The site on this HTH domain-containing protein from Novosphingobium sp. PhB57 poses a mixed chemical problem. It combines nonpolar side chains, a strand with backbone groups available for hydrogen bonding, and many charged residues. A partner must cover the first while compensating the others for the water it displaces.

Target sequence: MPVTAAALASEFVVSERTIYRDIAVLVSRGAVIEGVAGFGYILKPGSFLPPMTFSPDEADAIMLGLRYVMRRGDAALSDGARSAMAKIAEVMPDDSVNQAYLNGLVVGPAGSPQGKVITTIRSAIRLGLKLTFAYTDAEGRSSSRVVWPVVLGFFDHVEMLAAWCEARGAFRHFRTDRIHGEQMTDQPIPMSSDRLMSSYREVEKGVAP

Starting minibinder, 75 residues: RRLFTREEYARARERARARIRRERANADDDDDDNFLADFGKDDDEALADFLGFMYLLFANDLTPAPIFFGDLLLR

Predicted structure:
Amino acid sequence: MPVTAAALASEFVVSERTIYRDIAVLVSRGAVIEGVAGFGYILKPGSFLPPMTFSPDEADAIMLGLRYVMRRGDAALSDGARSAMAKIAEVMPDDSVNQAYLNGLVVGPAGSPQGKVITTIRSAIRLGLKLTFAYTDAEGRSSSRVVWPVVLGFFDHVEMLAAWCEARGAFRHFRTDRIHGEQMTDQPIPMSSDRLMSSYREVEKGVAP
Amino acid sequence: RRLFTREEYARARERARARIRRERANADDDDDDNFLADFGKDDDEALADFLGFMYLLFANDLTPAPIFFGDLLLR
């Protein structure tokens, strides 16, 4: 269905000039867009998907869903999912980390208690802010932690956080299902996320087998 | 930048298991500074998955995304 530049500008809270520029970029990248000035634009069926920016939540959801399809789908669906992941990786900014996303995982249902913890951790990582929580160890003992979150990994039955722990002066690993009372603070981590990751990498790379 | 084989994932995970076994064998029960102090034995497989995956990436000069989905092939 056709959509006018004015409607798009209103929807995305940008000028019509920005919309026309974006359409020109999409066409230059191979999108087939039919349009009549004043009436609207329509993307033709079978056109390549335009380059898109994704929020971090959208990107995470897409990658999870595609990995689920790769595990459950037949060869054609698996090949399609793999191709879609490659195309989406082209629009994600970055560095070599994206190839670490390449395998399927089943994640627990949204709205779980881990979902709230996950949301808070993801926000702290994205904003470069310190995270506080109570952590219950395997013996049931609770302790307060102030941490600098580095990376959050999703595995079949568990999510694991790697973070610099201020009390221990070391990187530690935390199961998210043992984190309670989590709060993202307004205190910045005192180094860039790149430096923090590099420090974690050096520690973990150097550990003997 | 390449995908790792199932064998590469399995070796990295086993390396992490060996590290965990060594650290438990050497741990003082009161050592809160040991990296395993926050984990019981029931946690060893999950920790091995995470540490194995991190080692595999870092040994190949790769850096994970800050949020990543682990490989089911590690299992």

Every structure and effect on binding described here is computed, and none is measured. Initially, the binder's second helix lies against target Phe155, Met160, His173 and Tyr200, while its C-terminal loop pairs with the backbone of target Leu152 and Phe154. Each variant is made from, and compared with, the best design so far.

## Variant 1: position 39

Phe39Met probably makes no difference to predicted binding. The binder's loop phenylalanine rests against target Met160, His173 and Arg175, whereas methionine only grazes this area. The ring therefore seems dispensable, but the starting design stays.

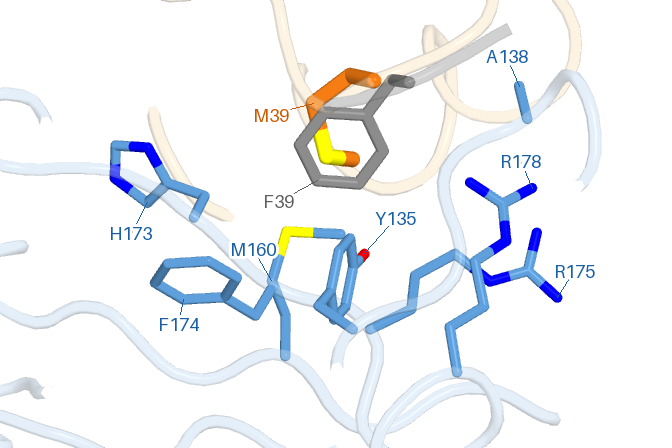
Phe39Met, with the old side chain gray, the new one orange, and target residues including Met160, His173 and Arg175 blue. Here and below, any dashes link polar atoms that lie close in one sampled model; the text follows the consensus of the predictions, so the two can differ.

## Variant 2: positions 39, 62 and 75

The Phe39Met/Leu62Phe/Arg75Val variant is predicted to be an equivalent binder. Among these loop residues, Met39 meets target Met160, Phe62 gains only a glancing contact with target Arg201, and position 75 remains unengaged. The new nonpolar groups apparently find little to cover, and none is kept.

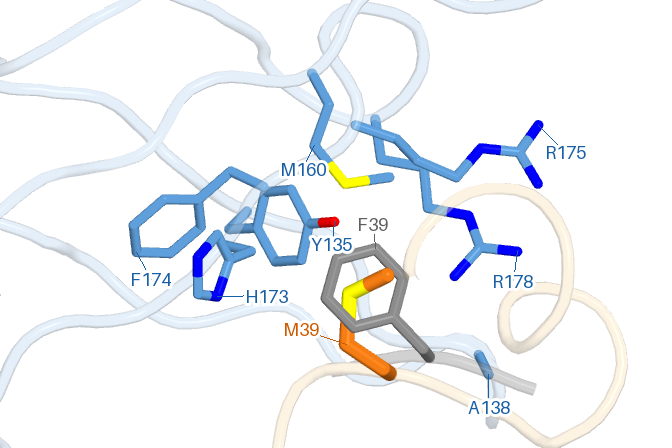
Phe39Met near target Tyr135, Met160 and His173.

## Variant 3: positions 38, 58 and 70

Under Asp38Gly/Phe58Trp/Gly70Pro, the modelled interface becomes stronger. In the second helix, Trp58 retains phenylalanine's contacts with target Tyr200, Arg201 and Glu204 and adds a hydrogen bond from its backbone to Arg201. In the loops, Gly38 trades salt bridges with target Arg145 and Arg172 for a backbone hydrogen bond with target Ala138. Pro70, lacking an amide hydrogen, loses glycine's bond to target Phe154 but lies against Phe155.

The binder also shifts, and its Tyr55 forms a hydrogen bond with target Glu204. No single substitution can take the credit, and all three are carried forward.

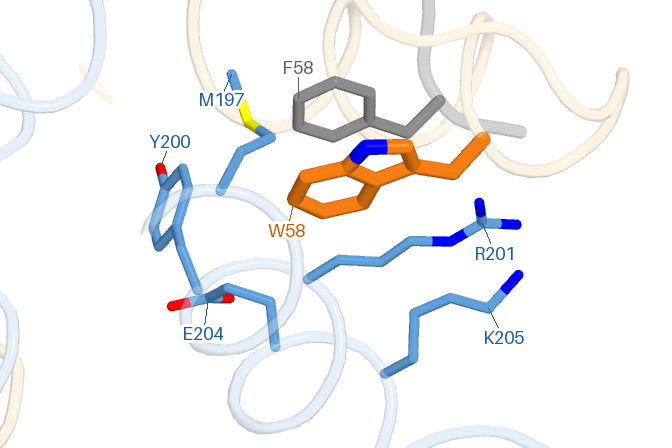
Phe58Trp beside target Tyr200, Arg201 and Glu204.

## Variant 4: positions 19, 43 and 54

Consider Arg19Lys/Asp43Glu/Met54Arg. Predicted affinity is sharply lowered, and the variant is dropped. Previously, these helical residues each had a partner: Arg19 paired with target Glu204, Asp43 with target Arg175 and Arg178, and Met54 lay against target Tyr200. No reliable bound arrangement now emerges. Burying a charge at position 54 is a plausible cause, although altered salt-bridge geometry could contribute.

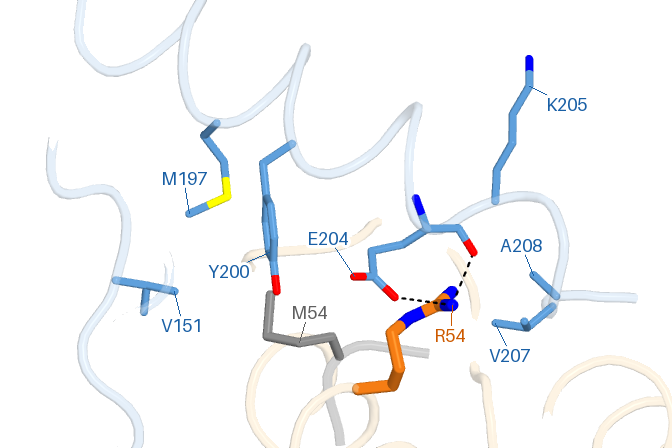
Met54Arg with target Val151, Met197 and Tyr200.

## Variant 5: positions 51, 58 and 68

In the Leu51His/Trp58Asp/Phe68Trp variant, computed recognition is far poorer. The binder cannot be placed with confidence, so explanations rest on the old contacts. Its Leu51 and Trp58 adjoined target Glu204, which might repel Asp58. Its Phe68 fitted against the target strand from Val151 to Phe155, where tryptophan may be too large. The set is discarded.

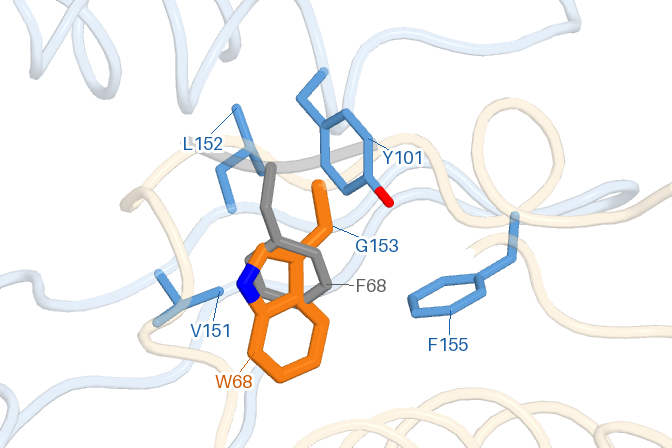
Phe68Trp with target Tyr101, Val151 and Phe155.

## Variant 6: position 32

When Asp32Glu is put into the binder, predicted affinity holds. Aspartate in this loop only brushes target Arg168, while glutamate makes a salt bridge and a backbone hydrogen bond to it. The cost of desolvating and ordering the pair may cancel the gain. Aspartate stays.

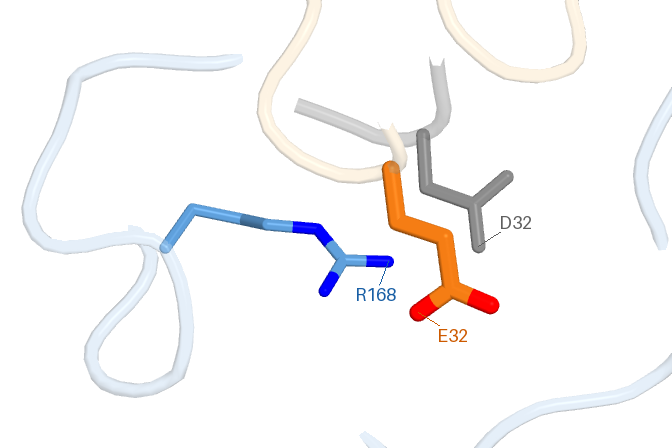
Asp32Glu beside target Arg168.

## Variant 7: positions 32, 41 and 65

Asp32Pro/Lys41Pro/Ala65Pro is a probable improvement in modelled binding. The Pro32 backbone now hydrogen-bonds to target Arg168. Position 41, in the second helix, still has no stable contact, and loop position 65 still skims target Val151. Binder Leu72 also reaches target Val97. Proline restricts the backbone and may favor the bound shape, though individual contributions are unresolved. All three are retained.

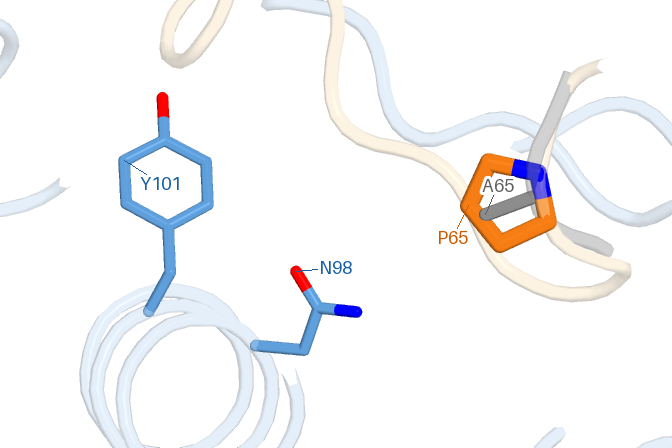
Ala65Pro near target Asn98 and Tyr101.

## Variant 8: position 35

The Phe35Pro variant, set against the best design so far, is predicted to be a stronger binder. This loop residue gives up its contact with target His173 and only grazes Arg172, while the backbone of binder Pro32 gains a hydrogen bond to that arginine. Other contacts are lost too, so contacts alone do not explain the gain. A better loop conformation might. Pro35 is kept.

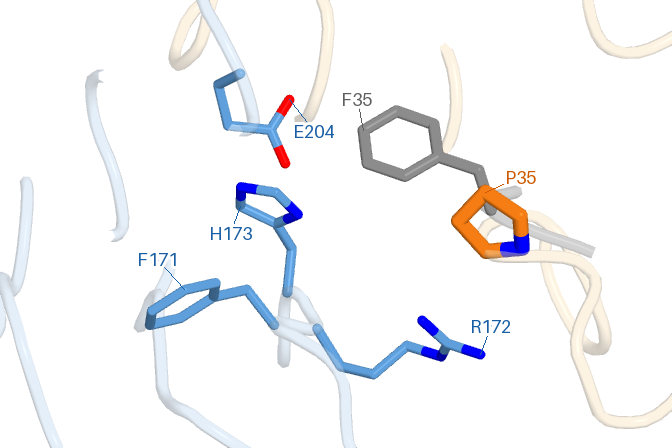
Phe35Pro near target Arg172 and His173.

## Variant 9: position 69

Under Phe69His, the interface is expected to become weaker. In the binder's C-terminal loop, phenylalanine contacts target Arg67, Leu105 and Phe154. Histidine keeps Phe154 but exchanges the others for target Tyr101. Its more polar ring probably suits this largely nonpolar patch less well, and Phe69 stays.

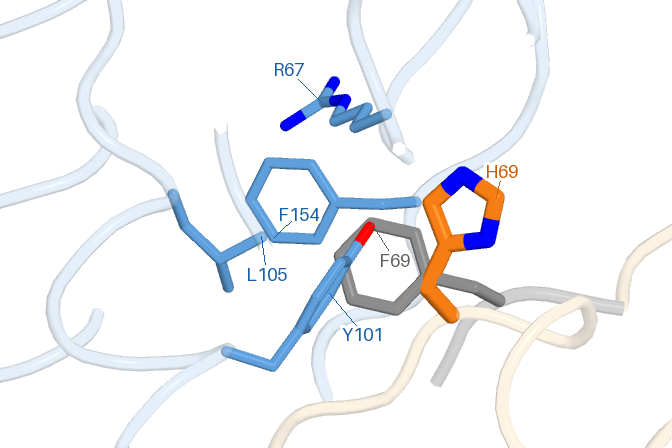
Phe69His among target Arg67, Tyr101, Leu105 and Phe154.

## Variant 10: positions 34, 67 and 69

Consider Asn34Ser/Ile67Thr/Phe69His, all in loops. Predicted affinity is lowered, and the set is rejected. Position 34 remains marginal to target Arg172. Thr67 keeps target Arg122 and Phe154 while exchanging Gly104 for Leu152, and His69 again loses target Leu105. Since the histidine is unfavorable alone, it could account for this result.

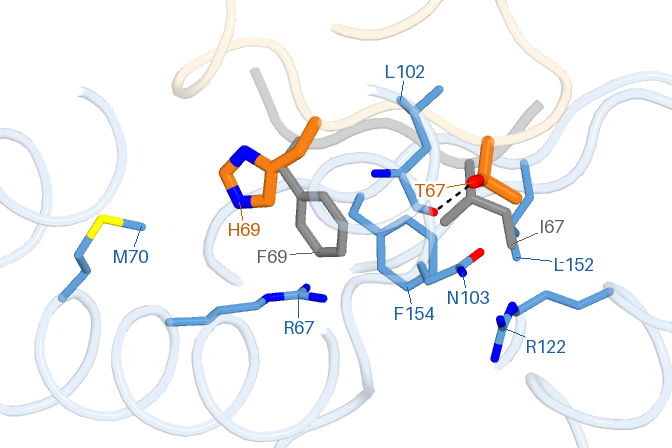
Ile67Thr and Phe69His with target Arg67, Arg122, Leu152 and Phe154.

## Variant 11: positions 22, 68 and 69

In the Arg22Trp/Phe68Val/Phe69Ile variant, modelled recognition is intact. Trp22, in the first helix, preserves contact with target Pro209. Val68 covers less of the target strand but maintains the backbone bonds to Leu152 and Phe154. Ile69 keeps target Phe154 and moves from Arg67 and Leu105 to Asn98, Tyr101 and Leu102. Aliphatic groups seem adequate in this combination, but it is not adopted.

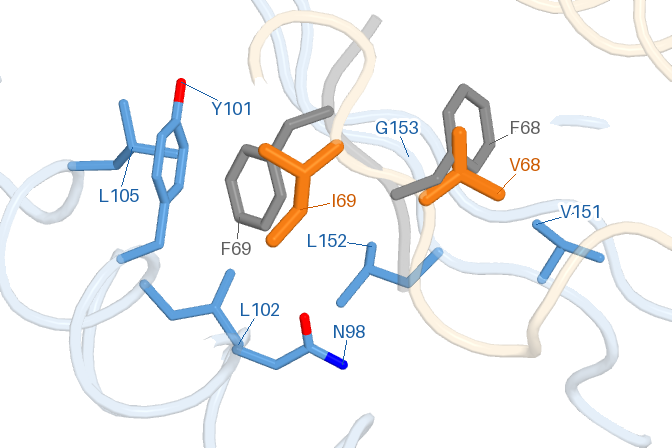
Phe68Val and Phe69Ile with target Tyr101, Leu102 and Val151.

## Variant 12: positions 51, 58 and 70

When Leu51Trp/Trp58Phe/Pro70Gly is put into the binder, predicted affinity falls steeply. Trp51 reaches target His173 and hydrogen-bonds to Glu204, which leucine simply rested against, and Gly70 recovers its bond to target Phe154 in place of the Phe155 contact. However, binder positions 50 and 58 both lose target Tyr200. Bulk at 51 may unseat the helix, or the two reversions may undo an earlier gain. None is kept.

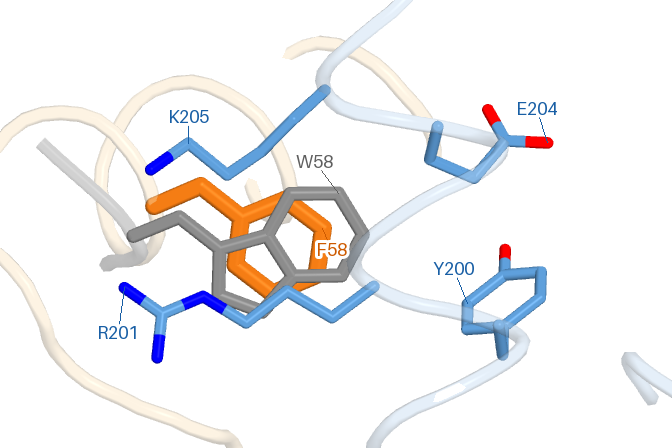
Trp58Phe beside target Tyr200, Arg201, Glu204 and Lys205.

## Variant 13: position 46

Ala46Leu is a probable impairment of computed binding. Alanine in the second helix lightly meets target Val158 and Met160, whereas leucine engages both, along with Phe155 and Arg175. Meanwhile, binder Phe50 loses target Tyr200 and binder Thr63 loses target Met197. The larger side chain may act as a wedge, so Ala46 stays.

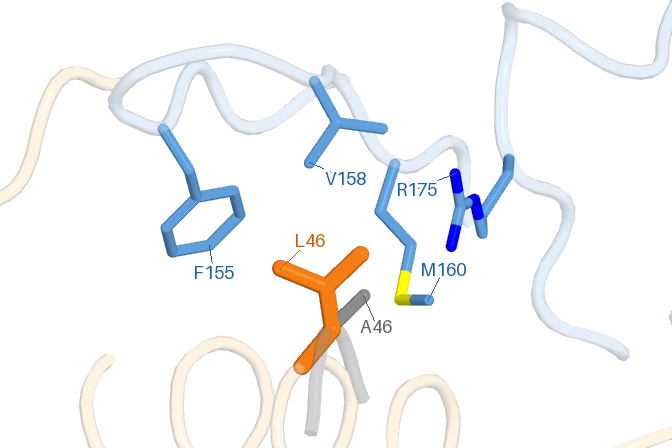
Ala46Leu among target Phe155, Val158, Met160 and Arg175.

## Variant 14: positions 64, 71 and 73

The Pro64Val/Asp71His/Leu73Ile variant is predicted to be a much weaker binder. In the C-terminal loop, Val64 keeps target Met197 but loses Val151, and Ile73 loses a faint contact with target Tyr101. His71 removes a like-charge encounter with target Asp156. Any benefit from that is outweighed, perhaps by loosening the loop at position 64. The variant is set aside.

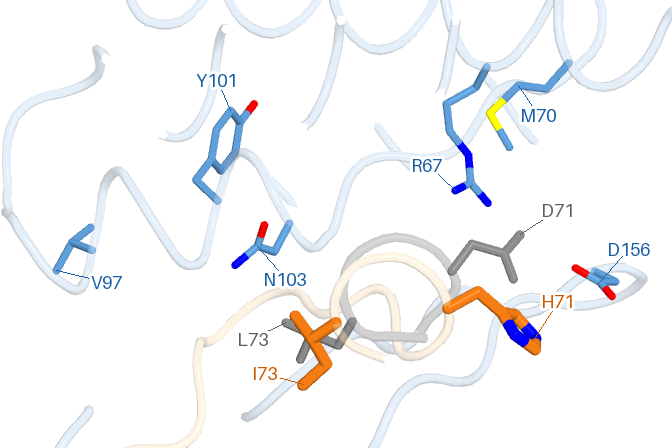
Asp71His and Leu73Ile with target Val97, Tyr101 and Asp156.

## Variant 15: positions 44, 61 and 73

Under Asp44Leu/Asp61Gly/Leu73Asp, the modelled interface becomes far weaker. Helix position 44 has no stable target contact before or after. In the loop, Gly61 forfeits a salt bridge with target Arg201, and Asp73 loses leucine's light contact with target Tyr101. The missing ion pair and added flexibility are plausible causes, though neither is isolated. These substitutions are not retained.

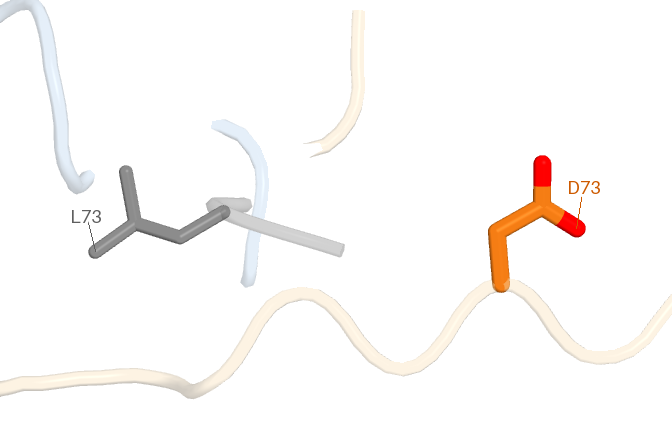
Leu73Asp, with the old binder laid onto the new pose and no target residue near enough to draw.

## The resulting design

The best design overall is variant 8, which carries Asp32Pro/Phe35Pro/Asp38Gly/Lys41Pro/Phe58Trp/Ala65Pro/Gly70Pro and is predicted to bind far better than the start.

Final sequence: RRLFTREEYARARERARARIRRERANADDDDPDNPLAGFGPDDDEALADFLGFMYLLWANDLTPPPIFFPDLLLR

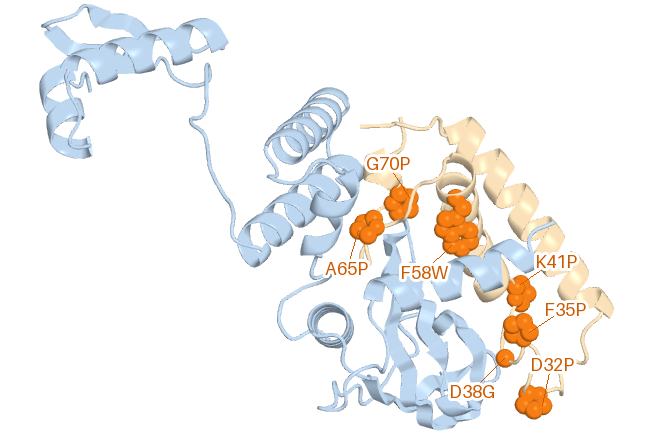
The final complex, with the target pale blue, the binder pale orange and the substituted side chains as orange spheres.

The predictions favor a nonpolar helix face of carefully matched size. Binder Leu47, Phe50 and Met54 cover the surface formed by target Met160, His173 and Tyr200, Trp58 lies along the target helix bearing Arg201, and position 46 does better small. Charged binder residues complete the fit: Arg19 pairs with target Glu204, Asp43 with target Arg175 and Arg178, and Asp61 with target Arg201.

They also favor proline-rich loops, most clearly at binder position 35, with backbone pairing from positions 66 and 68 to the target strand. Nonpolar side chains suit positions 67 to 69, and these need not be aromatic. Histidine at 69 and leucine at 46 are disfavored individually. Charge at 54 or 58, tryptophan at 51 or 68, and removal of Asp61 or Pro64 also warrant caution, although that evidence comes only from combined substitutions.